# Designing a nanobody against holo-[acyl-carrier-protein] synthase

The target is bacterial holo-[acyl-carrier-protein] synthase: MRVGCDIIAISRIEKIHSRHGKNFLDKFLNPKEQILIKNPATLAGLWAAKEAASKALGVGICELCSFFDIEISKDEKNAPKLKYSQKITKDFNITQTSLSISHDNGFAIAIVAVV

The starting nanobody, numbered sequentially along its chain: QVQLQESGGGLVQAGGSLRLSCVASGRTFRIYSAVWFRQAPGKERKFVAAITDRSTTYAESVKGRFTISRDNAKNTVHLQMNSLKPEDTAVYYCHSLDYKTFKHYWGKGTQVTVSS

Every structure here is computed, and every statement about binding is inferred from those models rather than measured.

## The binder's three loops

Q: Binder Y32 rests on target K22 and hydrogen-bonds to D26, while binder F102 lies against target H17, I37, N39, P40 and L43. What do Y32F and F102L do together?

A: The pair is expected to hurt badly, and the starting design remains the baseline. No reliable pose emerges. One swap removes a hydrogen-bonding hydroxyl and the other a broad ring, so either could be responsible.

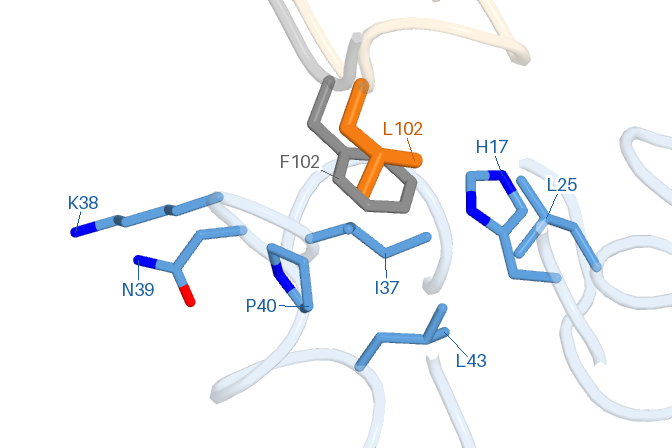
F102L is shown near target H17, I37, P40 and L43, with the old side chain gray, the new one orange and target residues blue. Here and below, any dashes link polar atoms that lie close in one sampled model; only those that persist from model to model count as bonds in the text.

Q: Binder T56, in CDR2, only grazes target P31. How does T56I fare?

A: No real change is expected, and the baseline stays. The isoleucine makes no lasting contact with the target, so its added hydrophobic surface probably goes unused.

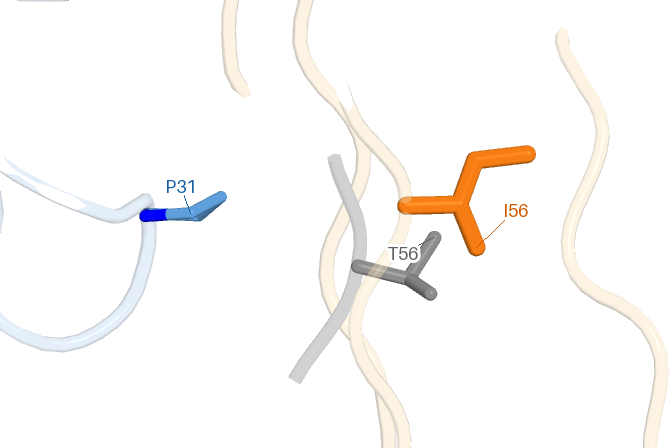
T56I is shown beside target P31.

Q: Binder F102, in CDR3, covers the target patch around H17, I37, P40 and L43. What happens with F102N?

A: This design is expected to be a much weaker binder and is dropped. The model cannot place it with confidence. A small polar amide is probably a poor substitute for a ring on this largely nonpolar patch.

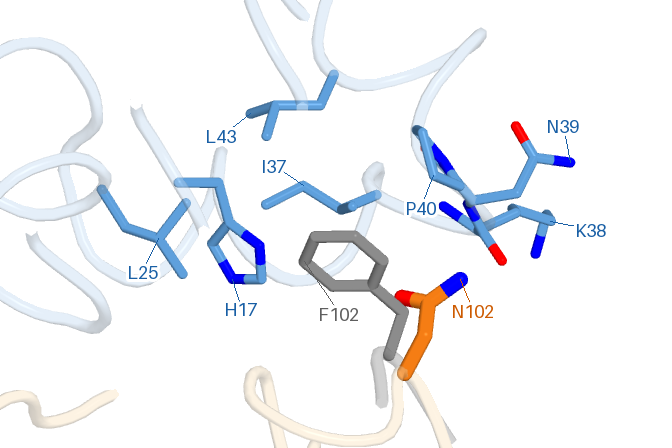
F102N is laid onto the baseline's pose, near target H17, I37, P40 and L43.

## Around target P31 and I35

Q: Binder T52, in CDR2, sits against target P31. What does T52Y do?

A: The swap is expected to hurt severely and is not kept. The tyrosine reaches target D26 as well as P31, but binder D53 loses its salt bridge to target K22, binder R54 leaves target D26, and binder V35 leaves target I35. The ring seems too bulky here, gaining a contact by displacing others.

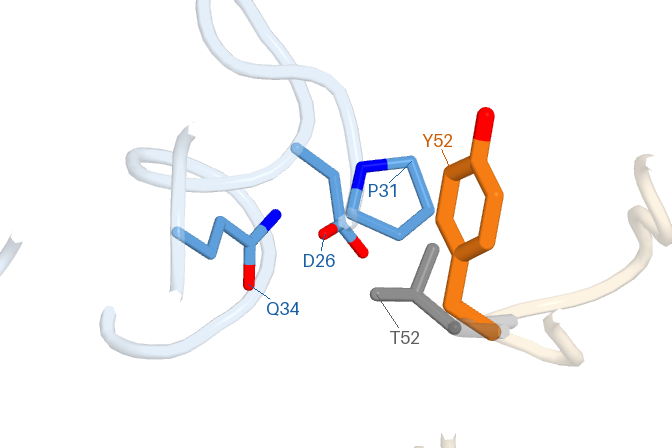
T52Y is shown with target D26, P31 and Q34.

Q: Binder H95, at the base of CDR3, leans on target I35. What comes of H95N?

A: The swap is expected to neither help nor hurt, so the baseline holds. Asparagine only brushes target I35. The histidine's contact may be dispensable because binder V35, F37 and H104 also meet that isoleucine in the baseline.

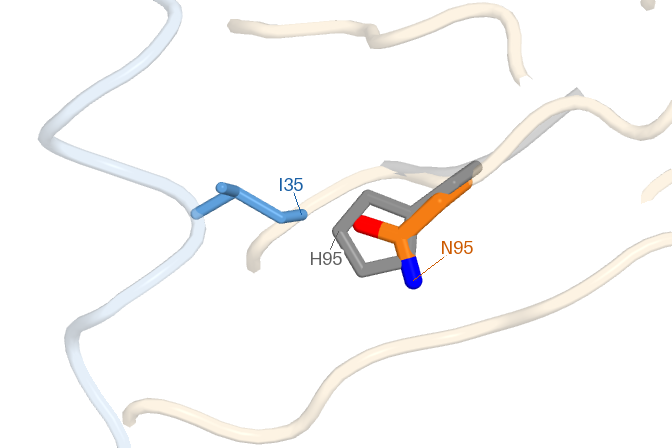
H95N is shown next to target I35.

Q: Binder S33, in CDR1, makes only slight contact with target Q34. How does S33L compare?

A: The swap is expected to help, and this design becomes the baseline. Leucine nestles against target P31, Q34 and I35, and binder L97 now meets target I37. The larger nonpolar side chain probably fills space that serine leaves empty against this helix.

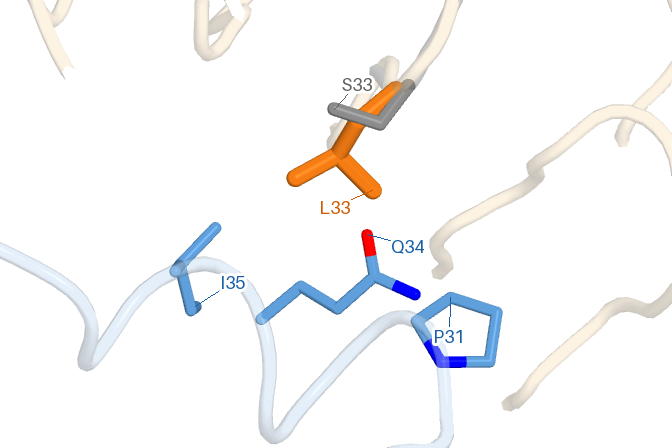
S33L is shown with target P31, Q34 and I35.

## CDR1 and its neighbouring loops

Q: Binder Y32 touches target K22 and D26, and binder R54 forms a hydrogen bond to target N23 and a salt bridge to D26. Binder Y99 lies on target G21 and K22 with a backbone hydrogen bond to H17, and binder F102 covers its patch near target P40. What follows from Y32D, R54K, Y99L and F102A?

A: A far weaker binder is expected, so the S33L baseline stands. There is no dependable pose. Three aromatic rings disappear at once, and the new aspartate could repel target D26, but the effects cannot be separated.

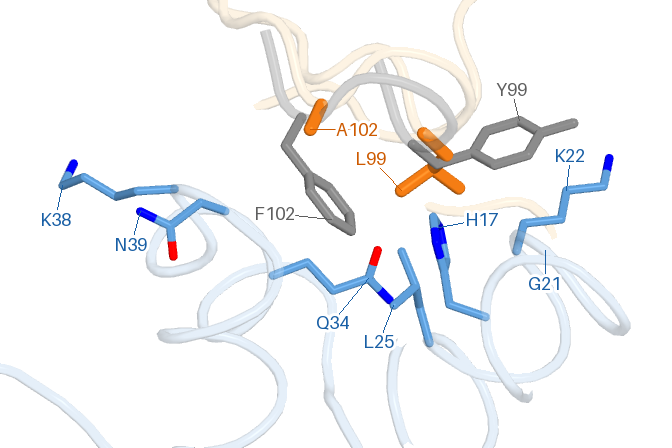
F102A and Y99L are laid onto the baseline's pose, near target H17, G21, K22 and N39.

Q: Binder Y32 contacts target K22 and D26, and binder D53 pairs with the charge of target K22. Binder T57 rests on target K32, and binder L97 on target I37. What about Y32N, D53Y, T57F and L97P?

A: Together they are expected to hurt greatly, and none is kept. Binder F57 spreads over target N30, P31 and K32, and binder F47 and F102 gain contact with target I35 and K38, respectively. However, binder N32 hardly reaches target K22, Y53 touches it without a salt bridge, P97 has no steady contact, and H104 leaves target I35. The lost polar bonds and a backbone constrained by proline may outweigh the added packing.

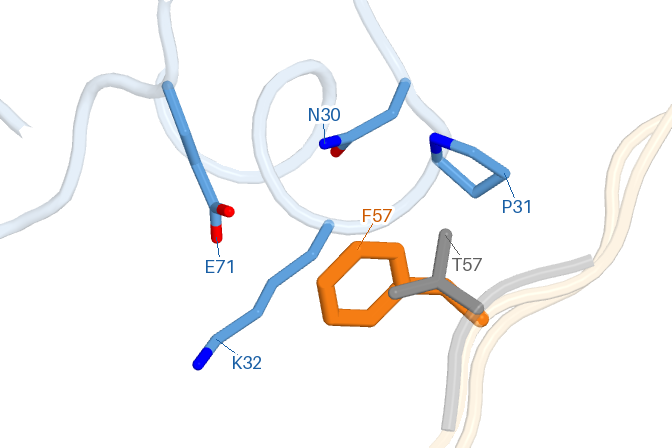
T57F is shown with target N30, P31 and K32.

Q: Binder Y32 meets target K22 and hydrogen-bonds to D26, while binder T57 touches target K32. How do Y32R and T57W fare?

A: This design is expected to be a weaker binder, leaving the baseline in place. The arginine lies against target K22 but does not bond to D26, and the tryptophan contacts target N30 and P31 instead of K32. Binder R54, S55 and L97 also lose packing. Positive charge beside a lysine, or the bulk of tryptophan, could be unsettling the fit.

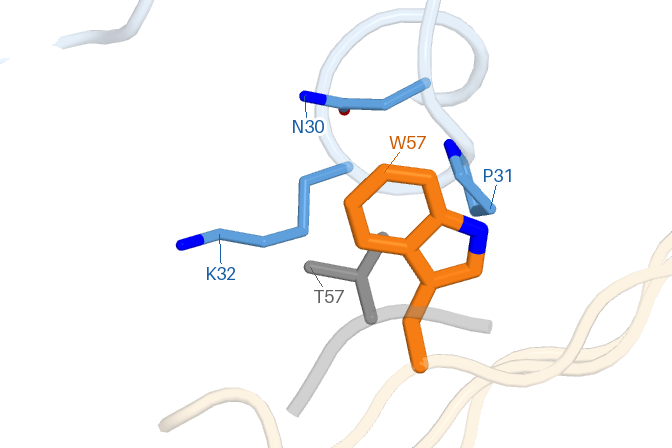
T57W is shown with target N30, P31 and K32.

Q: Binder L33 fits against target P31, Q34 and I35, and binder K100 just skims target H17. What do L33A and K100G do?

A: They are expected to hurt heavily and are discarded. No convincing pose is found. Alanine gives up the leucine's packing, but the starting design holds a pose with a small serine there, so added CDR3 flexibility from glycine may also matter.

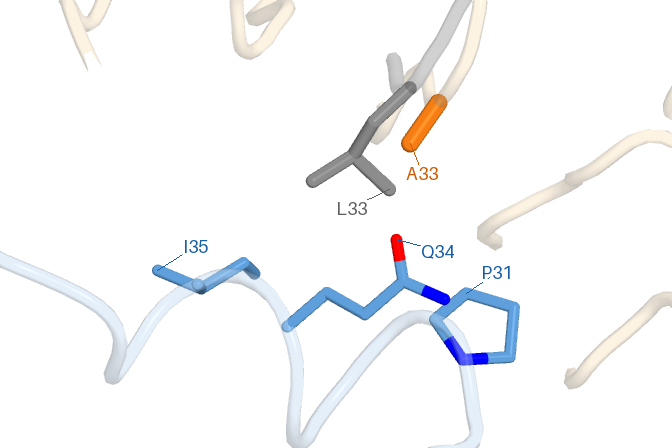
L33A is shown with target P31, Q34 and I35.

## The CDR3 patch and CDR2

Q: Binder S55 touches target P31, and binder F102 lies on target H17, I37, N39 and P40. What is the effect of S55G with F102Y?

A: Binding is expected to stay about level, and the baseline is unchanged. Tyrosine keeps the ring's contacts, adds target K38 and hydrogen-bonds to target H17, while glycine scarcely touches target P31. Binder F47 gains target I35, but binder D53 comes near the like charge of target D26. Gains and losses may cancel, though an aromatic ring at 102 appears to be tolerated.

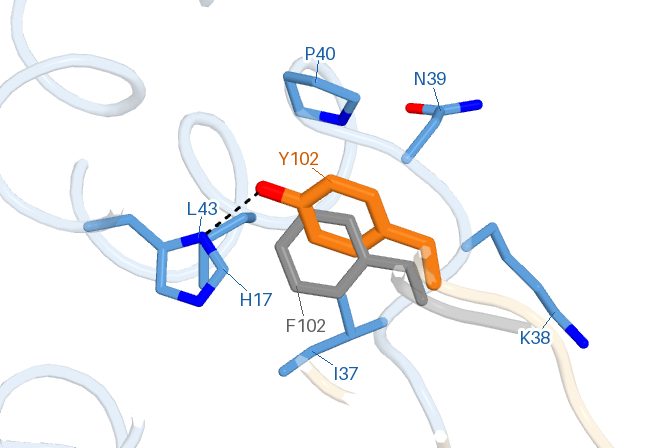
F102Y is shown with target H17, I37, K38, N39 and P40.

Q: Binder F102 contacts target H17, I37, N39 and P40. What does F102L do by itself?

A: Leucine is expected to hurt, so phenylalanine stays. The same target residues remain in contact, so the contacts alone do not explain the decline. A flat ring may cover this surface more closely than a branched chain.

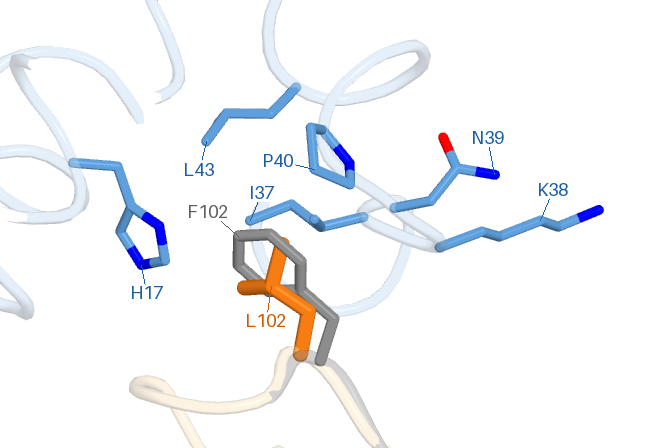
F102L is shown with target H17, I37, N39 and P40.

Q: Binder I51, in CDR2, lightly touches target P31, and binder F102 occupies the patch between target H17 and P40. How do I51P and F102D compare with the baseline?

A: The result is expected to be a much weaker binder and is set aside. Its pose is too uncertain to interpret. Proline may distort the strand entering CDR2, and aspartate brings charge to a largely nonpolar patch.

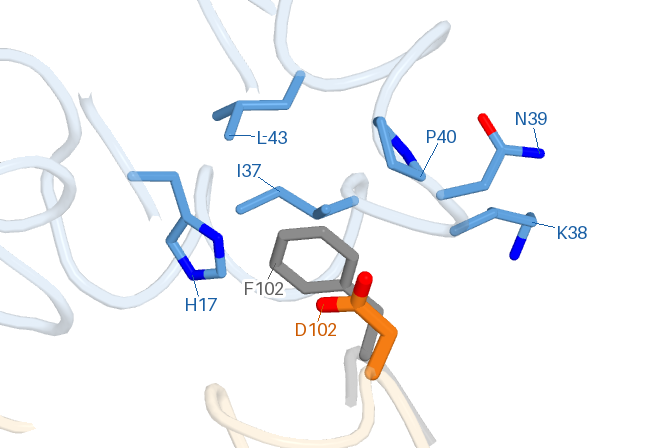
F102D is laid onto the baseline's pose, near target H17, I37, P40 and L43.

Q: Binder D53 forms a salt bridge with target K22, and binder T57 rests on target K32. What happens with D53E and T57D?

A: Little difference is expected, and neither swap is adopted here. Glutamate keeps the salt bridge and also lies against target K22. The aspartate contacts target P31 and K32 and hydrogen-bonds to the K32 backbone. The contacts do not reveal why these additions bring no net gain.

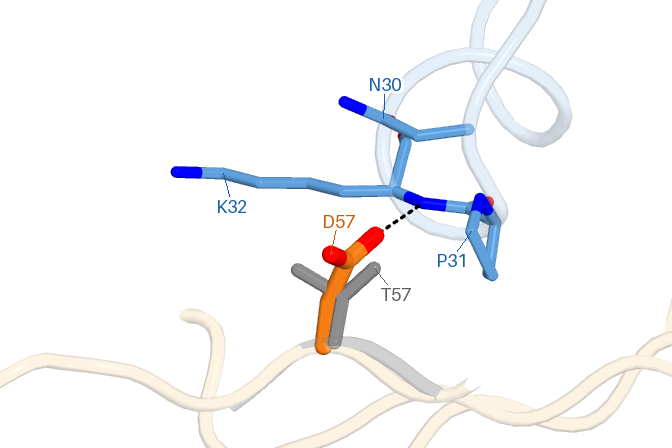
T57D is shown with target N30, P31 and K32.

Q: Binder F102 sits on target H17, I37, N39 and P40. What does F102D do by itself?

A: This swap is expected to hurt sharply, and the baseline remains. Aspartate touches only target K38 and N39, and binder Y99 loses its backbone hydrogen bond to target H17. The ring therefore seems both to cover the patch and to position the rest of CDR3.

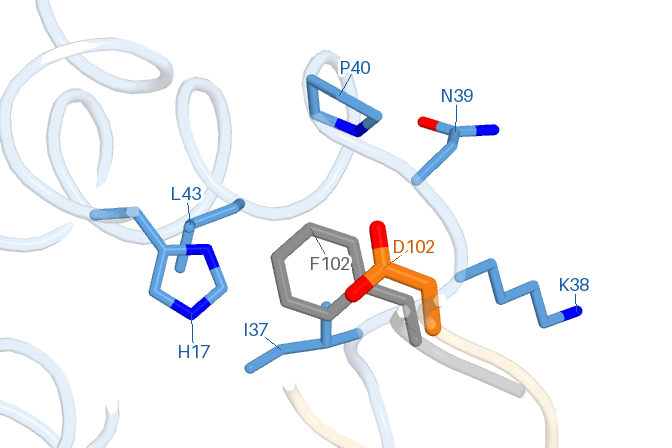
F102D is shown with target H17, I37, K38, N39 and P40.

## Target N30 to I37 and the flanking patches

Q: Binder L33 contacts target P31, Q34 and I35, and binder T57 contacts target K32. What comes of L33V with T57D?

A: This design is expected to be a stronger binder and replaces the baseline, carrying both swaps forward. Valine touches only target P31, the aspartate merely grazes target N30 and K32, and binder S55 loosens from target P31. These sparser contacts do not explain the gain. Negative charge near target K32 could help, but neither swap is tested alone.

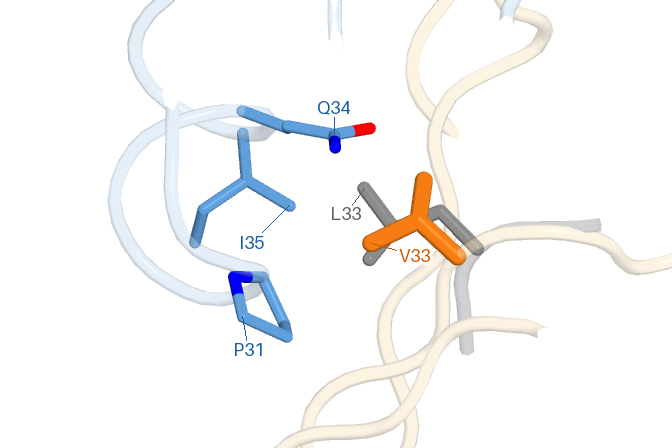
L33V is shown with target P31, Q34 and I35.

Q: Binder V33 rests on target P31, which binder S55 only brushes. Binder T56 has no stable contact, and binder L97 lies against target I37. How do V33L, S55G, T56I and L97V fare?

A: The set is expected to help, and all four swaps enter the new baseline. Leucine again spans target P31, Q34 and I35. Binder G55 and I56 graze target P31, and binder V97 lightly touches target Q34, I35 and I37. Binder D57 now meets target P31 and hydrogen-bonds to the K32 backbone, and binder F47 gains target I35.

Meanwhile, binder D53 loses its salt bridge to target K22, and binder H95 and H104 leave target I35. A closer fit along the P31 helix may outweigh those losses, but no single swap can take the credit.

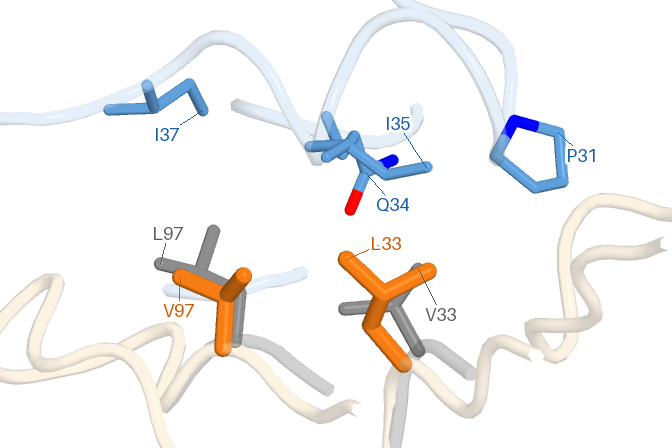
V33L and L97V are shown with target P31, Q34, I35 and I37.

Q: Binder A50 sits against target P31, which binder G55 skims. Binder Y99 contacts target H17, G21 and K22, and binder F102 covers target H17, I37, N39, P40 and L43. What do A50L, G55S, Y99F and F102L do?

A: A far weaker binder is expected, and the baseline stays. No trustworthy pose forms. F102L is already predicted to hurt alone, and leucine at 50 may crowd target P31, but each swap's share is unknown.

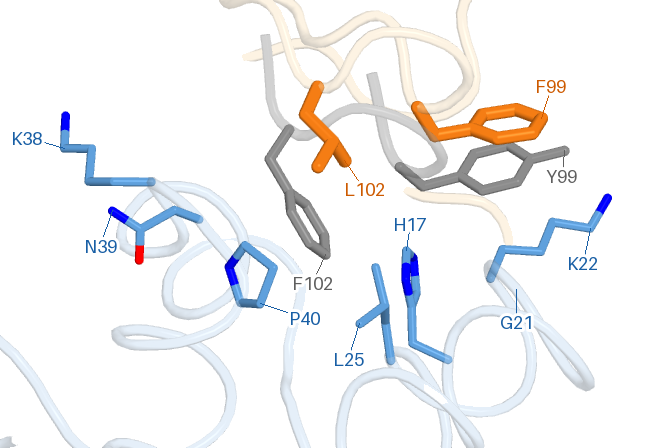
F102L and Y99F are laid onto the baseline's pose, near target H17, G21, K22 and P40.

## What this target wants from a binder

The best design carries S33L, S55G, T56I, T57D and L97V. Its interface is predicted with confidence, and it is expected to be a much stronger binder than the start.

Its sequence: QVQLQESGGGLVQAGGSLRLSCVASGRTFRIYLAVWFRQAPGKERKFVAAITDRGIDYAESVKGRFTISRDNAKNTVHLQMNSLKPEDTAVYYCHSVDYKTFKHYWGKGTQVTVSS

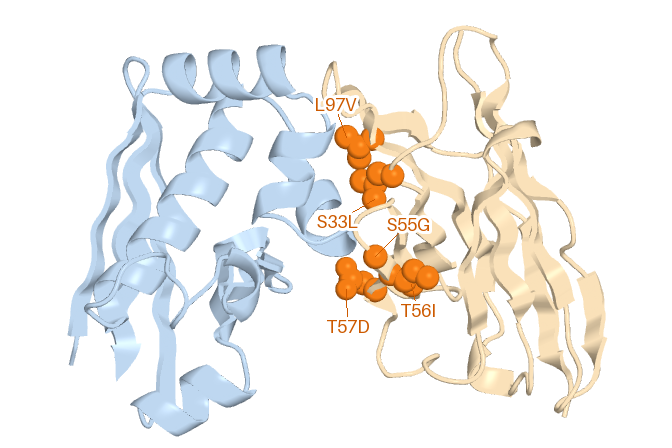
The whole final complex is shown with the target pale blue, the binder pale orange and the side chains that differ from the start as orange spheres.

The predictions favor an aromatic ring at binder position 102, over target H17, I37, N39, P40 and L43. Phenylalanine suits it, and tyrosine appears tolerated. Leucine is expected to weaken binding, and asparagine or aspartate to weaken it greatly.

They also favor nonpolar packing along target P31 to I35. Leucine at binder position 33 improves on serine, and valine appears in an improved design too. Binder V35, F37 and F47 surround target I35, while the compact A50 and T52 meet target P31. Binder positions 56 and 95 look less demanding.

Polar contacts border this core: binder Y32 hydrogen-bonds to target D26, Y99 makes a backbone hydrogen bond with target H17, and D57 and H104 bond to the backbone of target K32 and I37, respectively. Binder R54 lies against target D26 and F68, while the salt bridge from binder D53 appears dispensable. Keeping both tyrosines is prudent, although neither is swapped alone.

Above all, the predictions favor avoiding small polar or negatively charged side chains at binder position 102 and a bulky ring at 52. With less certainty, they also argue against large rings at 57 and prolines at 51 or 97, which appear only alongside other swaps.